Client: The target is a DUF3568 domain-containing protein from Flavobacteriaceae.

Target sequence: MMVAVSCSTTNSIVPSKYETVSSTTIDNDEYSSIYQILKSNFDDFPEKSNRKINYEKHNEDYSFQIRLKKNHFKMKYSSDKGYNDKINSIKSKIENIVK

Starting nanobody, numbered sequentially along the chain: QVQLQESGGGLVQPGGSLRLSCAASGSVSSDNIMGWYRQTPGNQRELVATISHTGSTFYADSLKGRFTISRENAENTVYLQMNSLKPEDTAIYYCKYLDLEGLSSSPRYWGQGTQVTVSS

In silico complex, binder last:
Amino acid sequence: MMVAVSCSTTNSIVPSKYETVSSTTIDNDEYSSIYQILKSNFDDFPEKSNRKINYEKHNEDYSFQIRLKKNHFKMKYSSDKGYNDKINSIKSKIENIVK
Amino acid sequence: QVQLQESGGGLVQPGGSLRLSCAASGSVSSDNIMGWYRQTPGNQRELVATISHTGSTFYADSLKGRFTISRENAENTVYLQMNSLKPEDTAIYYCKYLDLEGLSSSPRYWGQGTQVTVSS
Repeated sequence: MMVAVSCSTTNSIVPSKYETVSSTTIDNDEYSSIYQILKSNFDDFPEKSNRKINYEKHNEDYSFQIRLKKNHFKMKYSSDKGYNDKINSIKSKIENIVK
Repeated sequence: QVQLQESGGGLVQPGGSLRLSCAASGSVSSDNIMGWYRQTPGNQRELVATISHTGSTFYADSLKGRFTISRENAENTVYLQMNSLKPEDTAIYYCKYLDLEGLSSSPRYWGQGTQVTVSS
């Protein structure tokens, strides 16, 4: 186990779980762009059929969850190992779209 | 900078077909989404269809399978085949290019538009 113990004063650091959560309203253009970004980065991302997509990817490195709806996007990421480069790239591209 | 050249618009009778083309030139990236949007007077542009660099497609629900988007990556050109055209398809059609290669920004580029008129 580790710490952070830190403490406070803090000389021991227990690595915290690395998490990010994003939730935002979106329009049709943003929906399409987010869908295409996700589809091109995950071979198993579902084909759109009714504009509601729930997607999860869980592996030894991270847990990643997407809810993509006609007017709403939510993304959750967690890992005990750090922020994954692929997921960070995807997050940055989506943030550029929805700003 | 990316420049977009649209073509293929015109006047057609209801039930007819048109094929729109849009060629991208300039600083074209390998990671991009191209698409077609349309606009009628007094309304915002609405999405018609998009296609990613890997060929994945997305269509607005209102098209009900009448339009097909495709692309030729070697020529950086996207196409919109429009069949069974109806008067409500009358609009200016715009090509859009979304550059996804950078992580700091994702610039959007628009064509000048091509008019499609469906009328008897």

Consultant: Every structure and binding effect here is computed, and none is measured.

Client: The first step is P107I, in the binder's CDR3, where the proline has no steady target contact. What happens?

Consultant: It is a predicted loss. The isoleucine finds no steady partner either, and binder L103 comes off target S89, so the loop may shift without its proline.

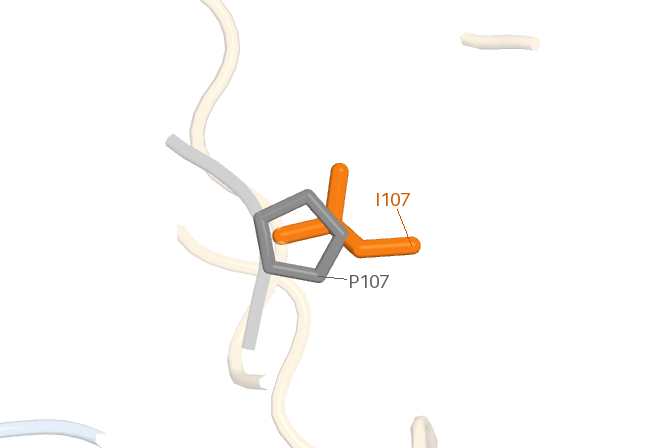
P107I with no target residue near enough to draw; close-ups show old side chains in gray, new ones in orange and target residues in blue. In every panel, a dashed line is a polar contact in that particular model; the description keeps to bonds found in a majority of the models.

Client: What about S56Q in CDR2? The serine hydrogen-bonds to target Q36 through both backbone and side chain.

Consultant: A predicted loss follows. Glutamine keeps the backbone bond and rests against target K39, but may be too long for this spot.

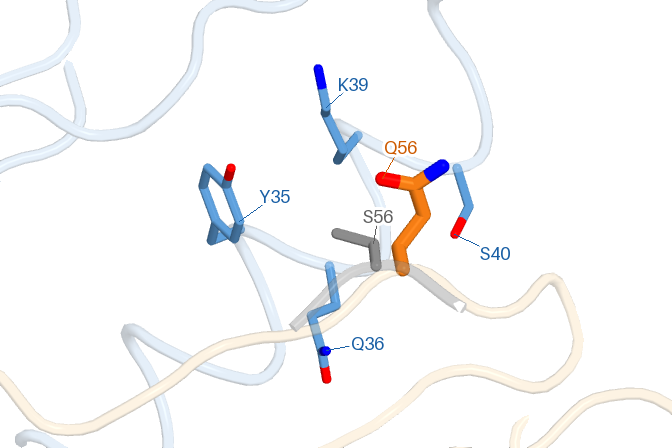
S56Q beside target Q36 and K39.

Client: Next is I51P/S106R/R108N. Binder I51 grazes target Q36, S106 hydrogen-bonds to target N96, and R108 to the backbone of target I97.

Consultant: The predicted loss is large, with no reliable binding arrangement. Proline could distort CDR2 while the other replacements disturb two hydrogen bonds, but their effects cannot be separated.

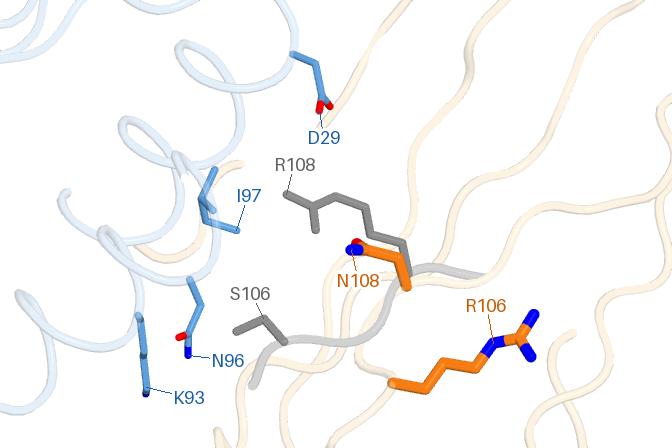
S106R and R108N, overlaid on the earlier pose, near target D29, N96 and I97.

Client: And S56T, at the serine with two bonds to target Q36?

Consultant: The prediction is essentially unchanged, so the starting design remains the running best. Threonine keeps the backbone bond and lies against target Q36 and K39. The serine's side-chain bond therefore seems dispensable.

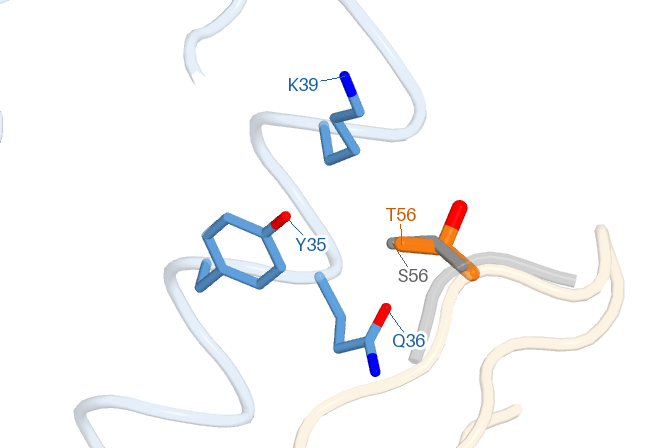
S56T beside target Y35, Q36 and K39.

Client: How does I33G fare? This CDR1 isoleucine sits against target S33 and Q36.

Consultant: It brings a large predicted loss, and the binder has no dependable placement. Glycine probably leaves a gap against the target helix and loosens the loop.

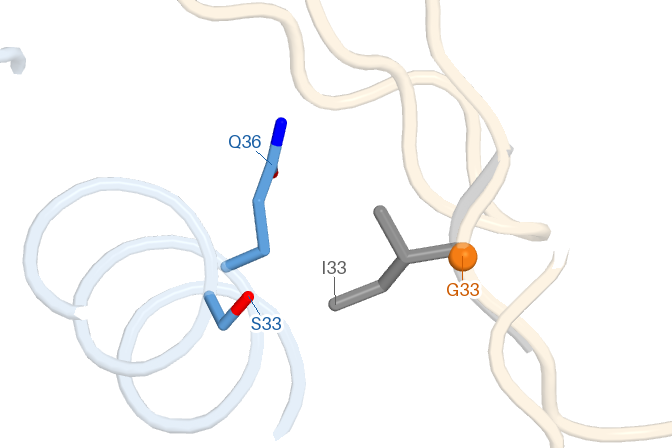
I33G, overlaid on the earlier pose, with target S33 and Q36.

Client: F58T changes a CDR2 ring that lies against target Y31, S32 and K48.

Consultant: That gives a predicted loss. Threonine hydrogen-bonds to target S32 and touches Y35 and Q36, which apparently cannot make up for the ring's broad surface.

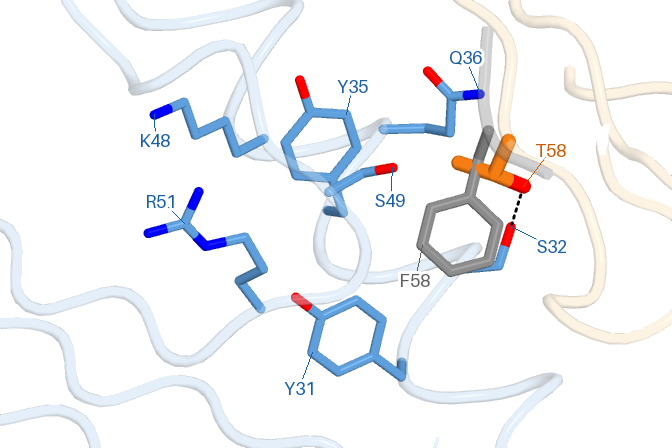
F58T among target Y31, S32, Y35, Q36 and K48.

Client: What does T54I do? This CDR2 threonine only brushes target S40.

Consultant: The result is a large predicted loss, with no trustworthy pose. So light a contact does not explain it, though a larger, hydrophobic group may suit this polar edge poorly.

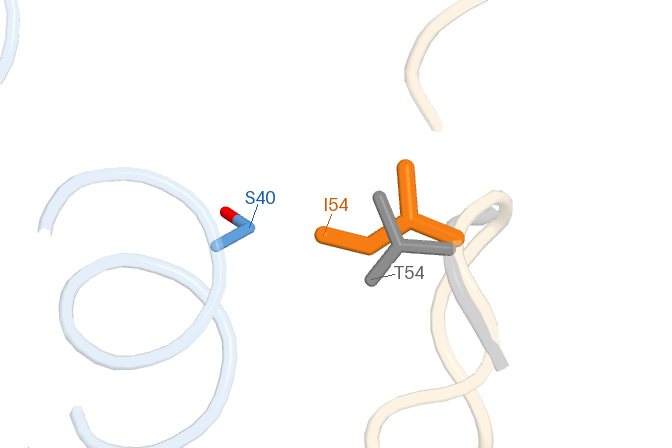
T54I, overlaid on the earlier pose, near target S40.

Client: Now L100H/S105L/R108L, all in CDR3. L100 leans on target I37, S105 skims target N96, and R108 bonds to the backbone of target I97.

Consultant: Together they cause a large predicted loss and leave the pose uncertain. Leucine cannot supply arginine's side-chain hydrogen bond, but any of the three could be responsible.

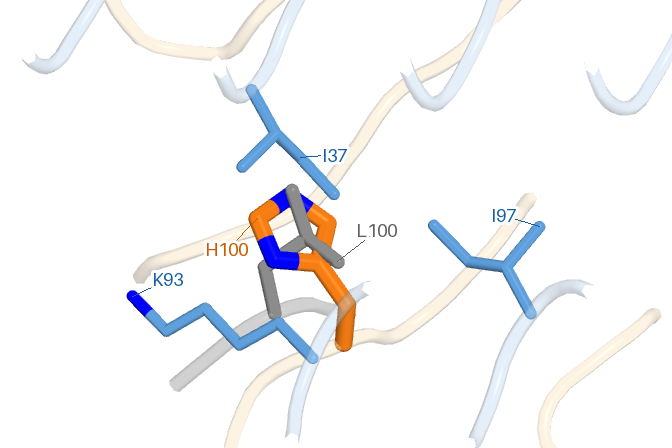
L100H near target I37, K93 and I97.

Client: And L100Y alone, at that leucine against target I37?

Consultant: This is a predicted gain, and it becomes the running best. Tyrosine keeps the I37 contact, hydrogen-bonds to target S40 and adds a backbone bond to target K93. A ring with a polar tip plausibly suits a hydrophobic patch with a polar rim.

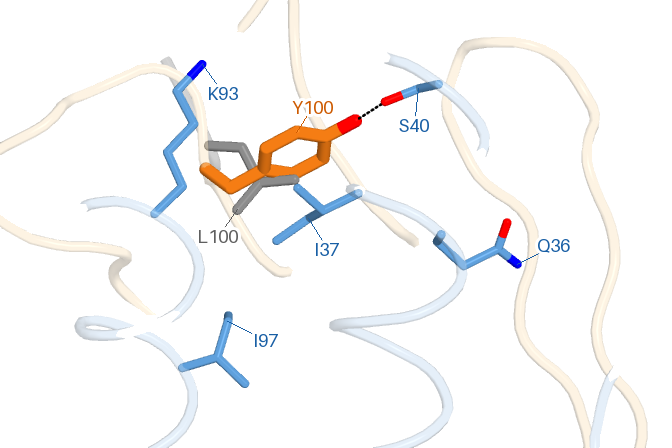
L100Y with target I37, S40 and K93.

Client: On that design comes L103S. This CDR3 leucine covers target S89, S92 and K93, and makes a backbone bond to N96.

Consultant: A large predicted loss results. Serine holds no steady contact, so the leucine's bulk probably anchors this part of the loop.

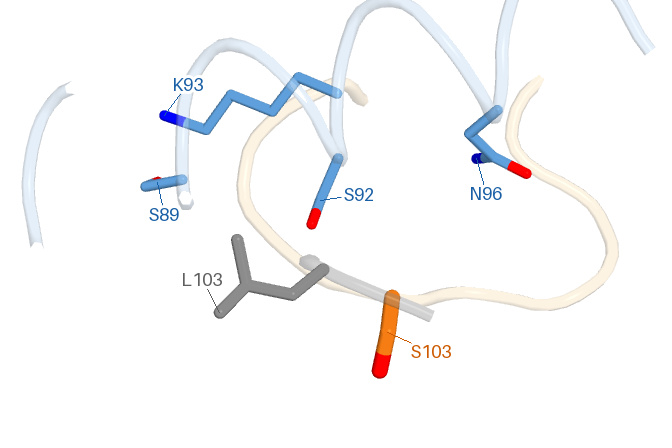
L103S facing target S89, S92, K93 and N96.

Client: What of Y100S, at the tyrosine touching target I37, S40 and K93?

Consultant: The predicted loss is large, and no convincing pose emerges. Serine has a hydroxyl but is presumably too short to cover I37 or reach S40.

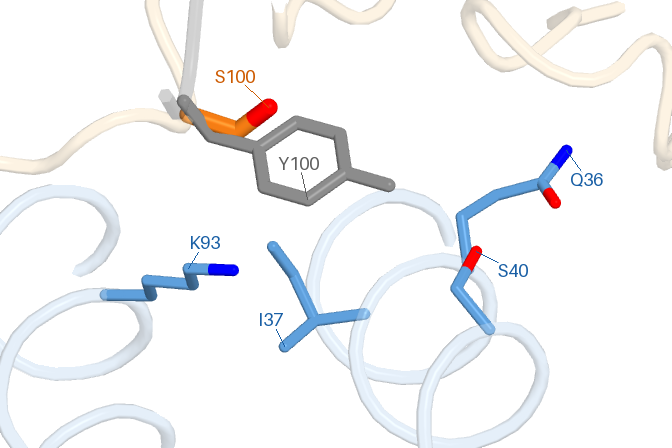
Y100S near target I37, S40 and K93.

Client: Y100F changes the same tyrosine, with the same three partners, by removing only its hydroxyl.

Consultant: It too is a large predicted loss. The binder docks differently, with the ring against target S63 to Q65 and K76 to S78. The hydroxyl may help a ring favor the original site, although leucine sat there without one.

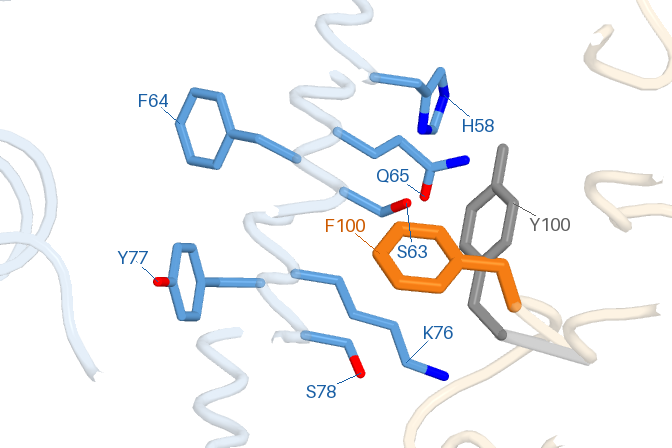
Y100F, with the old binder overlaid on the new pose, near target F64, Q65 and Y77.

Client: How about S105T, where the binder's serine just grazes target N96?

Consultant: Small as the replacement is, it produces a large predicted loss. Threonine has no steady contact, and binder Y100 loses its backbone bond to target K93. Branching may alter the shape of CDR3.

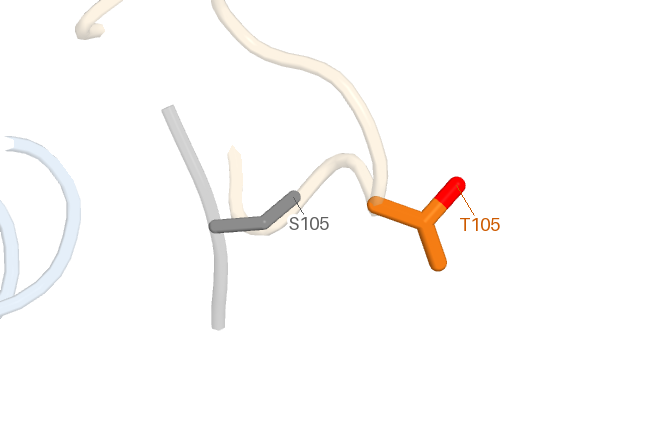
S105T, with the old binder overlaid on the new pose and no target residue near enough to draw.

Client: Next is F58Y/L98M/L103A. F58 rests on target Y31 and S32, and L98 on target I97. L103 covers target S89, S92 and K93 and bonds to N96.

Consultant: The set is a large predicted loss, without a credible pose. Shrinking L103 echoes the serine result, but the other two replacements may also contribute.

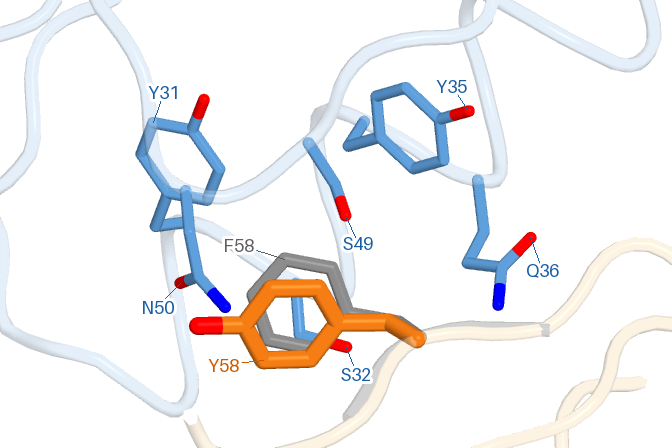
F58Y, overlaid on the earlier pose, near target Y31, S32 and Y35.

Client: And S52D, at a CDR2 serine lying against target Q36?

Consultant: Here the binder suffers a large predicted loss and has no settled position. A charged group may be hard to bury in so close a contact.

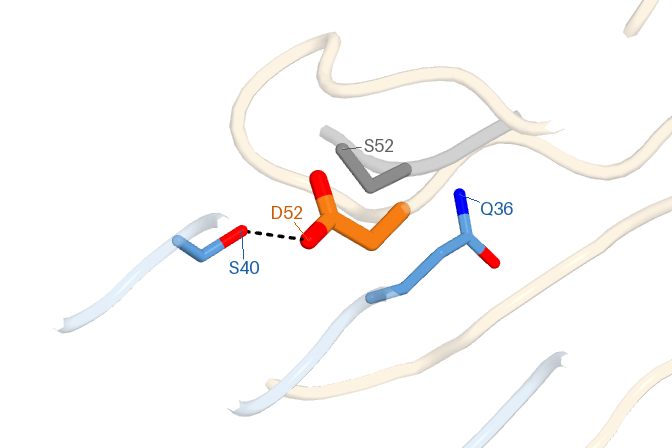
S52D beside target Q36 and S40.

Client: S56N returns to the serine that bonds twice to target Q36.

Consultant: It yields a predicted gain and joins L100Y in the running best. Asparagine keeps the backbone bond and meets target K39, while target S40 now hydrogen-bonds to binder T54 instead of Y100. Glutamine made the same direct contacts on the starting design, so asparagine's shorter reach may be what fits.

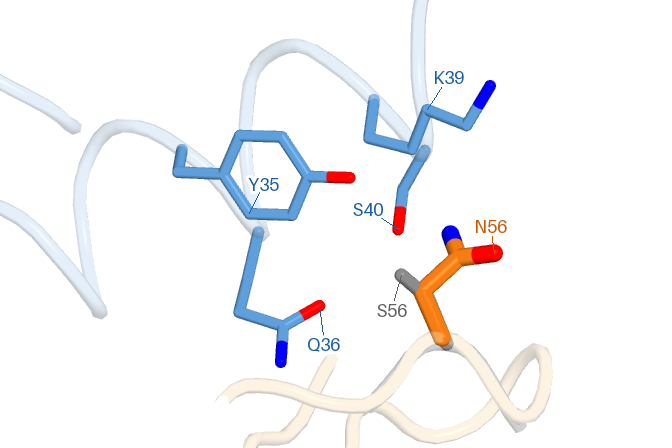
S56N with target Q36, K39 and S40.

Client: Then N56E, at the asparagine now touching target Q36 and K39?

Consultant: That means a large predicted loss. Glutamate keeps the backbone bond and touches target K39 and S40, but forms no salt bridge. Binder T50 trades its bond to target S32 for a backbone bond to Q36, binder S52 leaves Q36, and binder F58 moves from target K48 toward Q36. Binder D61 gains a bond to target N50. As with glutamine, length may be the trouble.

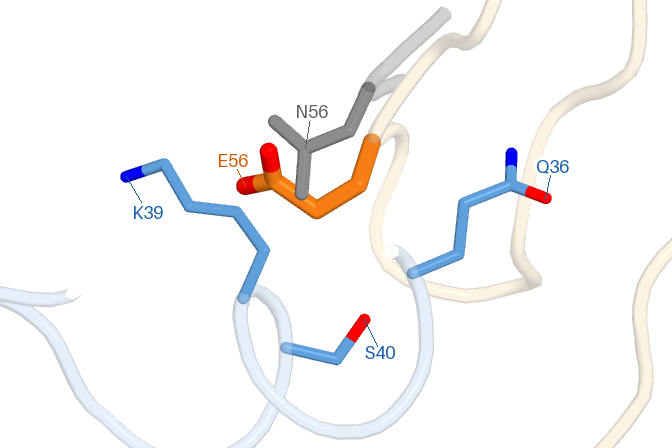
N56E beside target Q36, K39 and S40.

Client: What does P107I do on the running best, where the proline still lacks a steady contact?

Consultant: This time the predicted loss is large. Isoleucine reaches target N96, but binder Y100 loses its backbone bond to target K93, again suggesting a shifted loop.

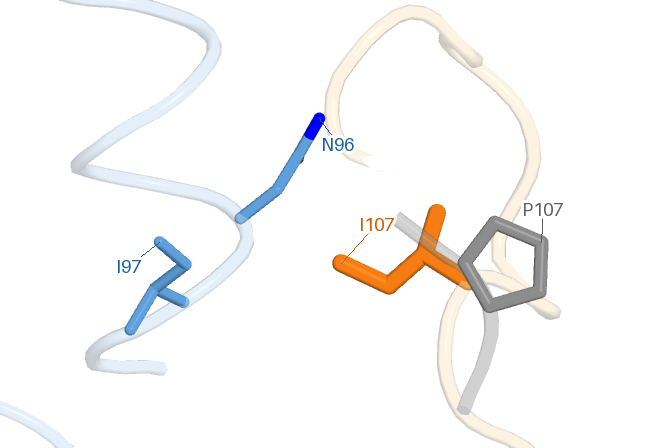
P107I near target N96 and I97.

Client: And E101T/S104Y/P107I in CDR3? E101 brushes target K93, S104 brushes target N96, and P107 has no steady partner.

Consultant: The combination is a predicted gain and becomes the running best. T101 and Y104 still only brush those residues, and I107 has no steady contact. Binder S106 gains a bond to the backbone of target N96, while Y100 loses its backbone bond to target K93. These contacts do not explain the gain. Since P107I alone is a predicted loss, the three may reshape the loop jointly, and none can be credited individually.

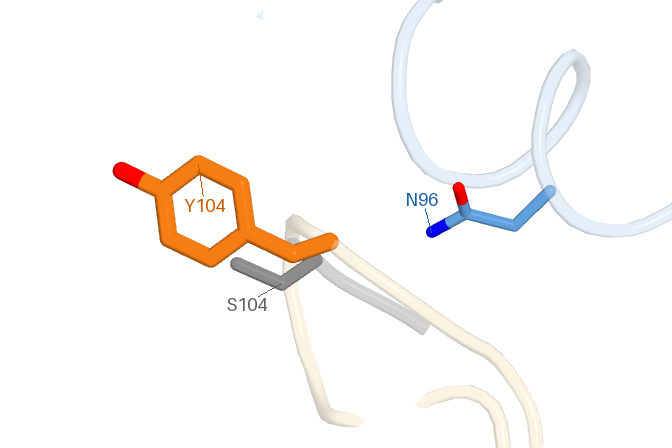
S104Y beside target N96.

Client: Which design is best overall?

Consultant: The one carrying S56N/L100Y/E101T/S104Y/P107I, a large predicted gain over the start, with a confidently modelled interface.

Its sequence: QVQLQESGGGLVQPGGSLRLSCAASGSVSSDNIMGWYRQTPGNQRELVATISHTGNTFYADSLKGRFTISRENAENTVYLQMNSLKPEDTAIYYCKYLDYTGLYSSIRYWGQGTQVTVSS

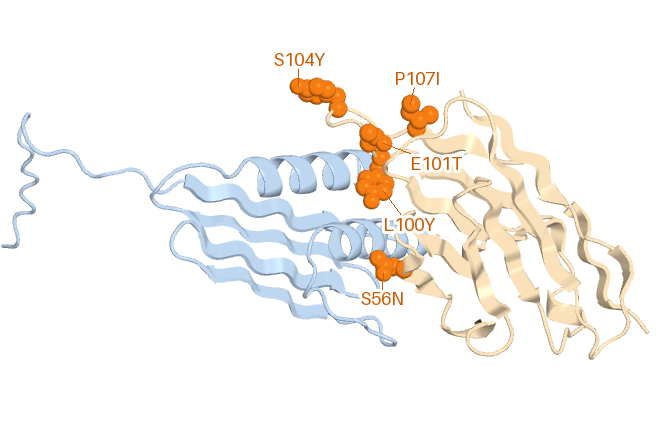
The final complex, with the target pale blue, the binder pale orange and side chains that differ from the start as orange spheres.

Client: What does this target want from a binder?

Consultant: The predictions favor covering two helical stretches, target N28 to S40 and S89 to I97. On the first, they favor hydrophobic bulk at binder I33 and F58, and small, uncharged polar residues at S52 and T54. Position 56 does best with asparagine, with serine or threonine tolerated. Tyrosine is preferred at 100, bridging target I37 and K93. On the second stretch, binder L103 supplies the bulk against target S89.

Several contacts persist without being tested singly. Binder D31 and K96 form salt bridges with target K93 and D29, respectively, and binder Y37 also bonds to D29. Binder T50 bonds to target S32 and Q36, S106 to target N96, and R108 to target I97, which binder L98 also touches.

The predictions argue against shrinking binder positions 33, 58, 100 or 103, and against aspartate at 52, isoleucine at 54, long side chains at 56, phenylalanine at 100 and threonine at 105. They favor isoleucine at 107 only alongside T101 and Y104, so even loop residues with little target contact need judging together with their neighbors.